Student: The target is a DUF4242 domain-containing protein from an unclassified Bosea.

Target sequence: MLVRLDRATLKRMKRDARVVFPGVCHAQALEAMARGLGASSFNELRDFGRNYGAILWDSDDSEADKFLRIRGASAQPGGLANLVKGHVIDHEAVPGFDVWIRASGARAGANCVK

Starting minibinder: SRSAAIEAALESYPDREERIRVLRQIRADLAREGEYRIGGPSLTREERRELVRAFNRDLYAVGDVLRRIAA

Modelled complex:
């Protein structure tokens, strides 16, 4: 899924992280959130949000759970999925994949490495 | 590099505003394709994670070029 990370969304997610990731300090809750979303730190997640405004997430919260478990804590039921709920970007139309191939300098299908 | 490849592909668009429109379109296309591919039924957990990292890296690279063009 594509998770929104604009300033307003990230502000709300930061607030909600304390509820979803109890038993750790706020800074650690933000780090758990960031690792669950595939960033190496909260600062990296913020940089990604500033640079793109969203992040792709595979719905796998195992890295957040691991971060919390090492610290004697666990996520609320639903965990990271509840944190990102309502911040998922919906796609309405599908632009052509060939635009990306032209921009990357690759020819469609002929020279692509899988 | 991915940023260099993106910039090279934009050489045919001399107008700054058009380059920005194309980059925004590429970013939208990458995000949608990434979401579609990550949802694939045959991927292992590790394959899905690597694919997510690859798409997020490309999305970041497009954003980096956009930031440089706006500067």
């Amino acid at each position: 899924m594509l998770v929104r990370l604009d300033r307003a969304t990230l502000k709300r997610m930061k607030r909600d992280a304390r509820v979803v990731f109890p038993g750790v300090c706020h800074a650690q809750a933000l780090e758990a959130m960031a690792r669950g979303l595939g960033a190496s730190s909260f600062n990296e997640l913020r940089d990604f949000g500033r640079n793109y405004g969203a992040i792709l997430w595979d719905s796998d919260d195992s890295e957040a759970d691991k971060f919390l478990r090492i610290r004697g804590a666990s996520a609320q039921p639903g965990g990271l999925a509840n944190l990102v709920k309502g911040h998922v970007i919906d796609h309405e139309a599908v632009p052509g994949f060939d635009v990306w191939i032209r921009a990357s300098g690759a020819r469609a299908g002929a020279n692509c490495v899988k | 590099s991915r940023s260099a490849a993106i910039e090279a592909a934009l050489e045919s668009y001399p107008d700054r505003e058009e380059r920005i429109r194309v980059l925004r379109q590429i970013r939208a296309d990458l995000a949608r394709e990434g979401e579609y591919r990550i949802g694939g039924p045959s991927l292992t957990r590790e394959e899905r994670r690597e694919l997510v990292r690859a798409f997020n890296r490309d999305l970041y690279a497009v954003g980096d070029v956009l930031r440089r063009i706006a500067a």

Tutor: Every structure and binding effect we discuss is inferred by computation, not observed in an experiment.

Student: What does V52I do? The binder's Val52, in helix 3, packs against the target's Leu56 and Asp58.

Tutor: It is predicted to impair binding, so the starting design remains the template, our best design so far. The mutant has no reliable bound pose. Isoleucine adds just one carbon, which suggests there is little room here.

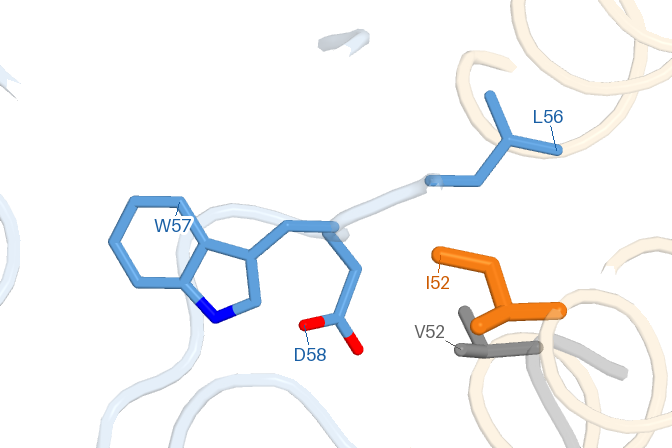
The V52I site near the target's Leu56, Trp57 and Asp58, with the old side chain gray, the new one orange and target residues blue. Each close-up shows one of several predicted models, with close polar atoms joined by dashes; only those that persist from model to model count as bonds in the text.

Student: And Y60V? Tyr60, also in helix 3, lies against the target's Phe48 and Asn51, and its backbone hydrogen-bonds to Asn51.

Tutor: This mutant underperforms in silico and is dropped. Its placement on the target is uncertain. Valine may cover too little surface, and it offers no polar group to a partly polar patch.

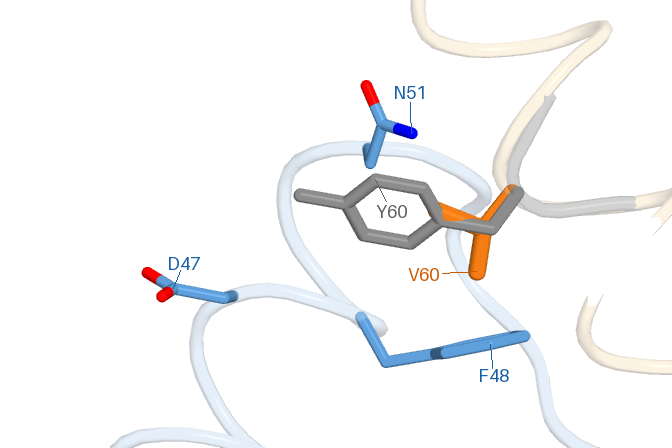
Y60V overlaid on the template's pose, beside the target's Asp47, Phe48 and Asn51.

Student: D58I replaces a helix 3 aspartate that only grazes the target's Trp100. What follows?

Tutor: Predicted binding is about the same, and the template stays. Ile58 finds no lasting contact, the pose shifts, and the binder's Tyr60 loses its backbone hydrogen bond to the target's Asn51. A hydrophobic side chain seems to gain nothing without a surface to rest on.

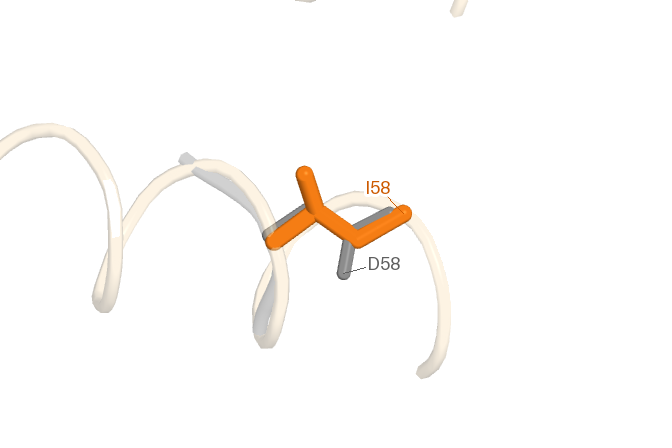
D58I, with no target residue near enough to draw.

Student: How about A28V, in helix 2, where alanine has no consistent contact with the target?

Tutor: It outperforms the template in silico and takes its place. The binder shifts, and Val28 brushes the target's His91 and Glu92. Such light contacts do not really explain the gain.

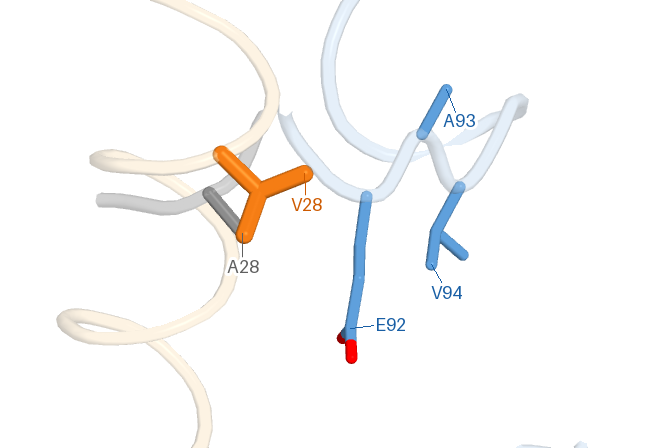
A28V near the target's Glu92, Ala93 and Val94.

Student: What about Y60L? In this template, Tyr60 touches the target's Asp47, Phe48 and Asn51, keeping its backbone bond to Asn51.

Tutor: Leucine is predicted to impair binding, so tyrosine stays. In a shifted pose, Leu60 meets the target's Glu44, Asp47 and Phe48 but loses Asn51. Together with the valine result, this suggests that a purely aliphatic side chain is a poor match for these largely polar neighbors.

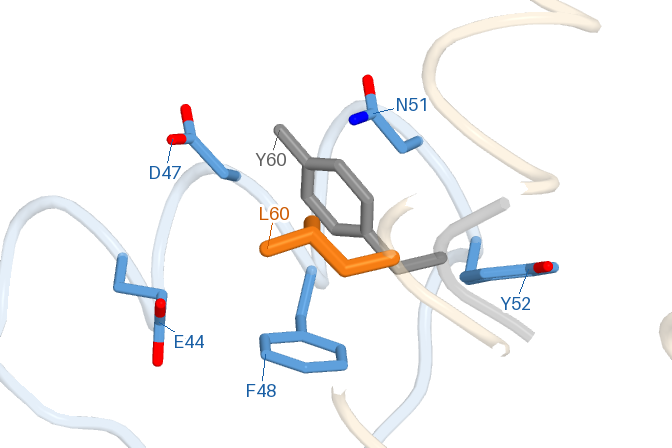
Y60L among the target's Glu44, Asp47, Phe48, Asn51 and Tyr52.

Student: Suppose V22A and V52A come together. Val22, in helix 2, makes no regular contact, while Val52 rests on the target's Leu56 and Asp58.

Tutor: The pair is predicted to improve binding, and both enter the template. Ala22 stays off the interface, and Ala52 only skims Leu56 and Asp58. As the pose adjusts, the binder's Ile38 packs on the target's Asp58, and its Arg49 hydrogen-bonds to the backbone of the target's Arg35 and Gly36. In exchange, the binder's Arg48 leaves Asp58, and Arg49 loses a salt bridge to the target's Glu63. Less bulk at 52 may let the helix settle better, which fits the isoleucine result, but neither replacement is tested alone.

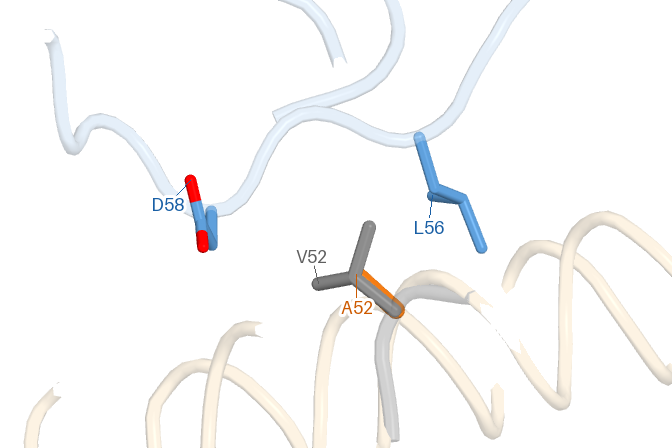
V52A beside the target's Leu56 and Asp58.

Student: Take R24K, G34A and N56H. In helix 2, Arg24 grazes the target's Ile101 and Gly34 its Leu56. In helix 3, Asn56 packs on the target's Phe48 and Leu56 and hydrogen-bonds to the Leu56 backbone.

Tutor: The mutant underperforms by a wide margin in silico and is discarded. No dependable pose emerges. Histidine may be unable to reproduce the short amide's backbone bond, though the other two replacements could contribute.

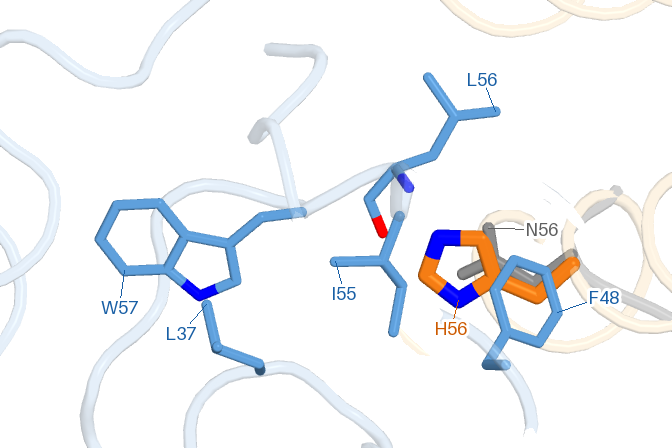
N56H overlaid on the template's pose, with the target's Leu37, Phe48, Ile55, Leu56 and Trp57.

Student: What of F55Y, N56L and G63Y, all in helix 3? Phe55 lies on the target's Leu56, Asn56 makes the contacts just described, and Gly63 lightly touches the target's Asn51.

Tutor: Together they are predicted to impair binding severely, and none is kept. The complex cannot be modelled with confidence. Leucine's side chain cannot hydrogen-bond, and tyrosine at 63 may crowd the target, but these effects cannot be separated.

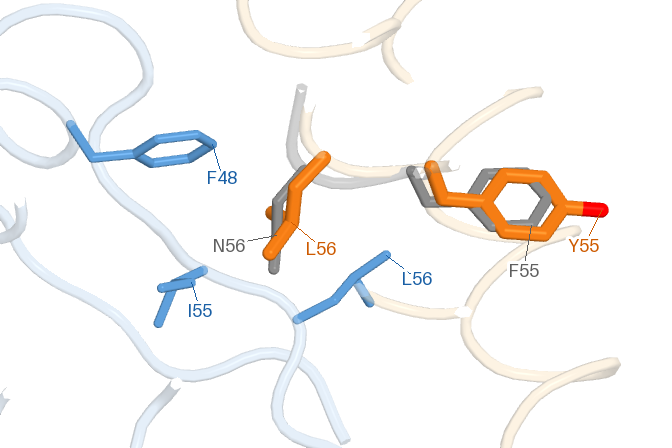
N56L and F55Y overlaid on the template's pose, near the target's Phe48, Ile55 and Leu56.

Student: And F55Y with Y60N and G63S? Phe55 and Gly63 sit as before, and Tyr60 covers the target's Asp47, Phe48 and Asn51.

Tutor: This combination outperforms in silico and becomes the template. The pose moves, with Tyr55 still on the target's Leu56. Asn60 packs on Phe48 and Asn51 and hydrogen-bonds to Asn51. Ser63 bonds to the Asn51 backbone and touches both that residue and the target's Tyr52. Compact polar side chains plausibly suit this patch because they can pair with both the amide and the backbone of Asn51. The credit belongs to the set, however.

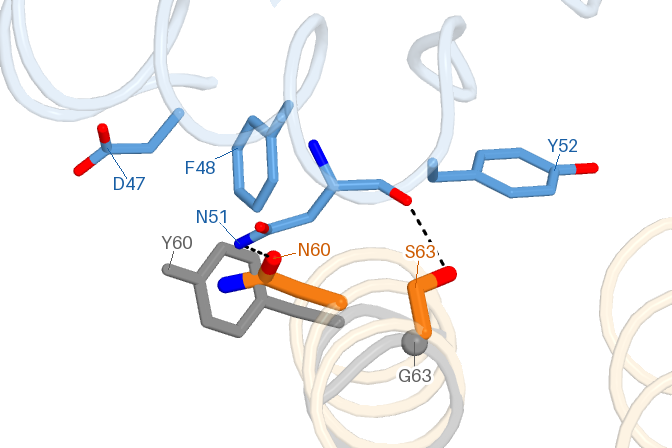
Y60N and G63S facing the target's Asp47, Phe48, Asn51 and Tyr52.

Student: What happens with G34Y, where the binder's glycine just reaches the target's Leu56?

Tutor: Predicted binding is greatly impaired, so glycine stays. Tyr34 does pack on Leu56 and hydrogen-bond to the backbone of the target's Trp57, and the binder's Leu59 gains contact with Leu56. But in the altered pose, the binder's Ile38 loses Leu56 and Asp58, and its Tyr55 loses Leu56 too. The ring seems to win its contacts by displacing its neighbors.

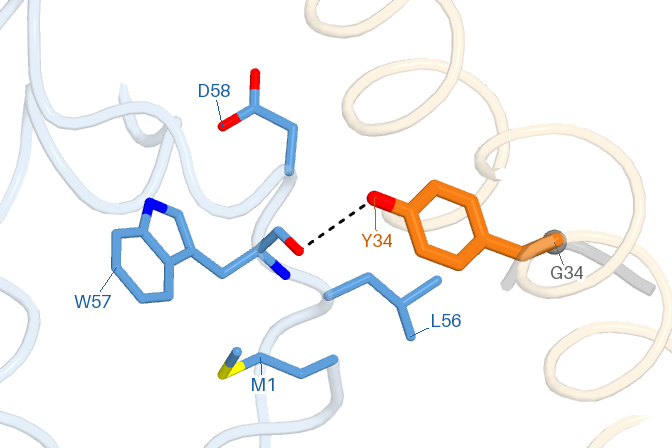
G34Y near the target's Met1, Leu56, Trp57 and Asp58.

Student: Consider D29Q, N56D and L59T. Asp29, in helix 2, touches the target's Trp100. Asn56 contacts the target's Phe48, Ile55 and Leu56, with its backbone bond, and Leu59, in helix 3, leans on the target's Tyr52.

Tutor: In silico, this mutant underperforms heavily and is set aside, with no credible pose. Aspartate resembles asparagine in shape, but it lacks the amide's hydrogen-bond donor and brings a charge to a hydrophobic patch. Threonine also offers less packing surface than leucine. Either could matter, as could the glutamine.

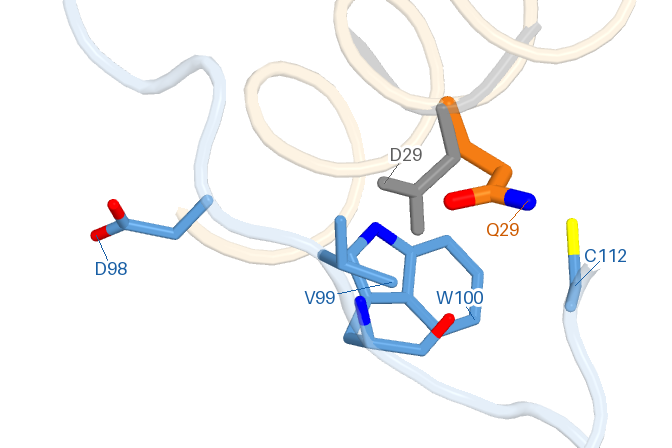
D29Q overlaid on the template's pose, with the target's Asp98, Val99, Trp100 and Cys112.

Student: Does Q25M matter? Gln25, in helix 2, has marginal contact with the target's Val99.

Tutor: It makes no appreciable difference in silico, so the template holds. Met25 has no persistent partner, although the binder shifts and its Arg21 reaches the target's Trp100. Position 25 appears peripheral.

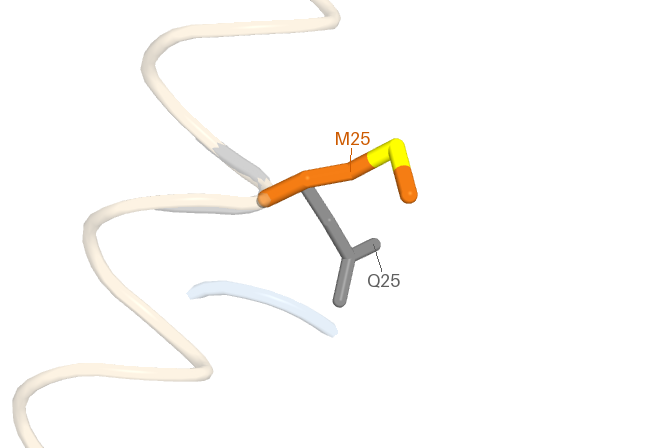
Q25M, with no target residue within drawing range.

Student: What about the reversion V28A? The binder's Val28 now brushes the target's Pro95.

Tutor: The mutant performs on a par with the template in silico, and valine is retained. The pose shifts, and Ala28 has no stable contact. Valine's earlier advantage therefore seems to depend on the surrounding design or its pose.

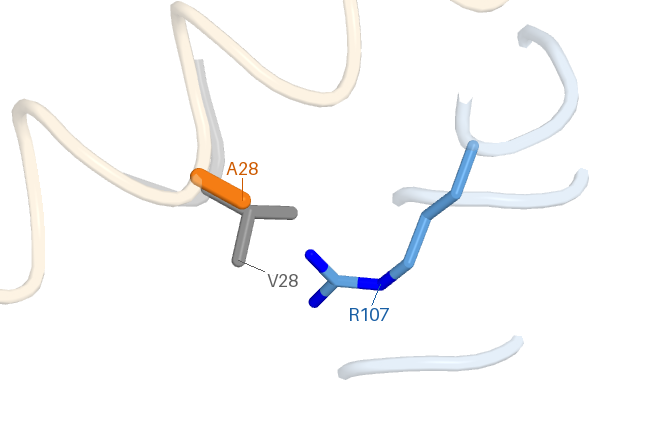
V28A with the target's Arg107.

Student: And the reversion Y55F, where the binder's tyrosine packs on the target's Leu56?

Tutor: Predicted binding is essentially unchanged, and tyrosine remains. Phe55 meets the same leucine despite a shift in pose, so the hydroxyl looks dispensable. That points to Y60N, G63S or both as the source of the earlier triple mutant's gain.

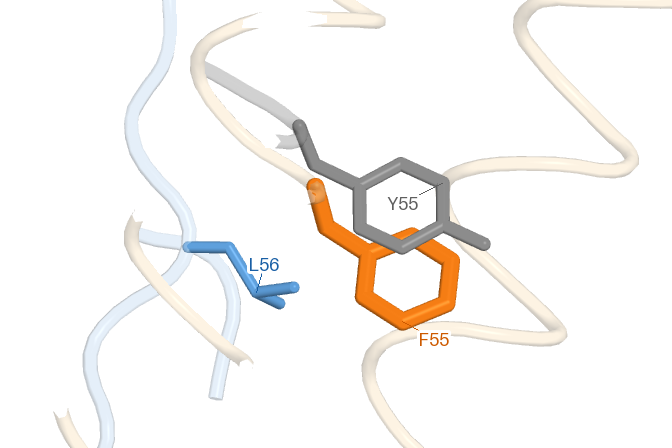
Y55F against the target's Leu56.

Student: How do E35Y and N56I fare? Glu35, in helix 2, packs on the target's Met1, Leu56 and His91 and hydrogen-bonds to His91. Asn56 still holds the target's Phe48, Ile55 and Leu56, including the backbone bond.

Tutor: A large impairment of binding is predicted, and both are rejected. The bound arrangement is unresolved. Isoleucine removes the side-chain hydrogen bond, and tyrosine may be too bulky. Every mutant lacking Asn56 has lost a well-defined pose, which implicates that residue, although each carries other replacements.

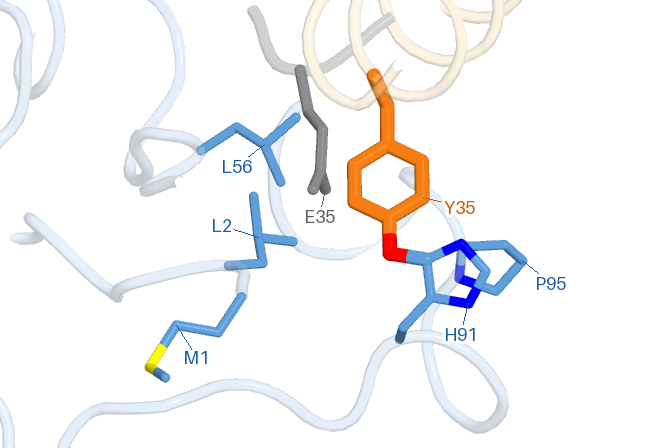
E35Y near the target's Met1, Leu2, Leu56, His91 and Pro95.

Student: What does E35L do alone, starting from that same glutamate and its bond to the target's His91?

Tutor: It is predicted to improve binding and becomes the template. Leu35 gives up the hydrogen bond but packs on the target's Met1, Leu2, Leu56 and His91. This mostly hydrophobic cluster probably prefers leucine to a charged group that is costly to bury. The pose also shifts: the binder's Arg27 forms a salt bridge with the target's Asp98, while its Arg24 comes against the target's Arg102, a potentially repulsive pairing.

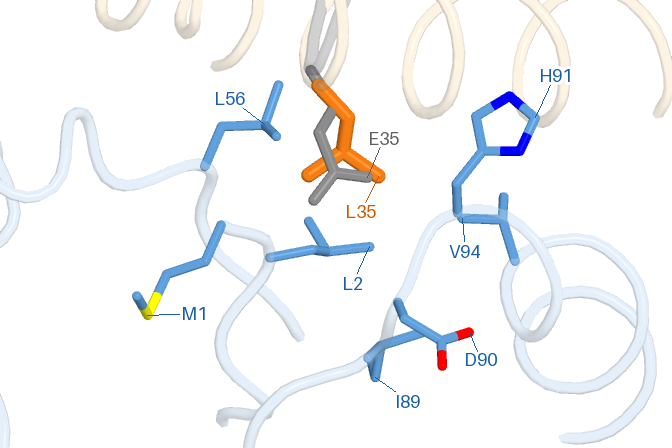
E35L amid the target's Met1, Leu2, Leu56, Ile89, Asp90, His91 and Val94.

Student: What about Y36N with L59Y? Tyr36, in helix 2, has no sustained target contact, and Leu59 packs on the target's Tyr52 and Leu56.

Tutor: The pair underperforms sharply in silico and is not adopted. No trustworthy pose is found. Tyrosine may overfill the space leucine occupies, or losing Tyr36 may unsettle the binder's own fold.

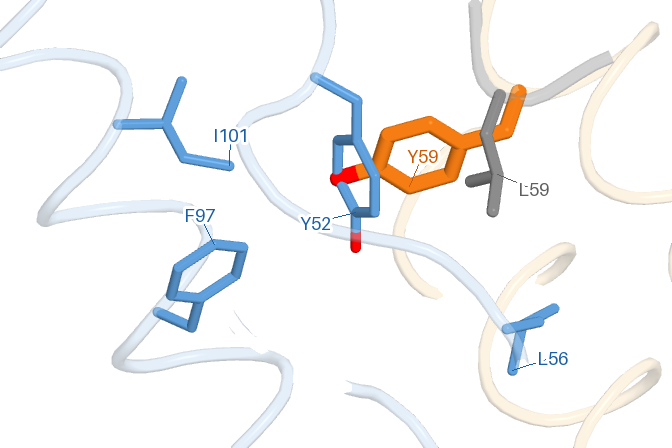
L59Y overlaid on the template's pose, with the target's Tyr52, Leu56, Phe97 and Ile101.

Student: And I38R, R53K and A71L? Ile38, in helix 2, rests on the target's Leu56 and Asp58. Arg53, in helix 3, skims the target's Gly38, and the terminal Ala71 has no regular partner.

Tutor: They are predicted to impair binding substantially, leaving the template as it is. Arg38 keeps Asp58 but loses Leu56, and neither Lys53 nor Leu71 holds a contact. Packing also disappears between the binder's Arg27, Arg45 and Asn56 and the target's Ile101, Asp60 and Ile55, respectively. Losing hydrophobic cover on Leu56 is a plausible cause, but I38R is not isolated.

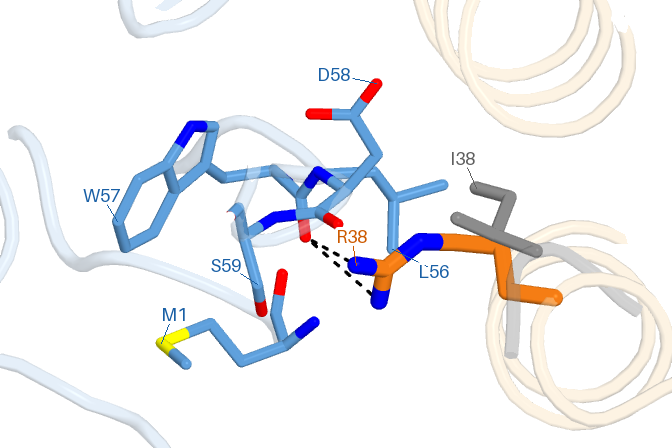
I38R beside the target's Met1, Leu56, Trp57, Asp58 and Ser59.

Student: Which design is best overall?

Tutor: The one carrying V22A, A28V, E35L, V52A, F55Y, Y60N and G63S. It far outperforms the starting design in silico, and its interface is predicted with confidence.

Final sequence: SRSAAIEAALESYPDREERIRALRQIRVDLAREGLYRIGGPSLTREERRELARAYNRDLNAVSDVLRRIAA

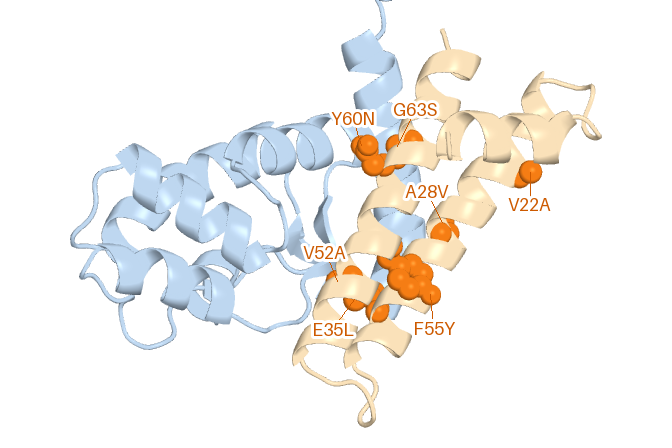
The whole final complex, with the target pale blue, the binder pale orange and side chains that differ from the start as orange spheres.

Student: So what does this target want from a binder?

Tutor: The predictions favor a hydrophobic cluster around the target's Leu56, made from the binder's Leu35, Ile38, Leu59 and an aromatic ring at 55. Leu35 also covers the target's Met1, Leu2 and His91. The binder's Asn56 appears to anchor this cluster by bonding to the Leu56 backbone. Nearby, the favored designs place compact polar residues, Asn60 and Ser63, against the target's Asn51.

Around the edges, the modelled complex pairs binder arginines with target aspartates: Arg24 and Arg27 with Asp98, Arg45 with Asp60, and Arg49 with Asp58. No single replacement tests those pairs.

The predictions argue against a large ring at binder position 34, extra bulk at 52, and valine or leucine at 60. Less directly, they discourage replacing Asn56, Ile38 or Leu59. Adding hydrophobic side chains at 25 or 58, which hardly reach the target, brings no predicted benefit.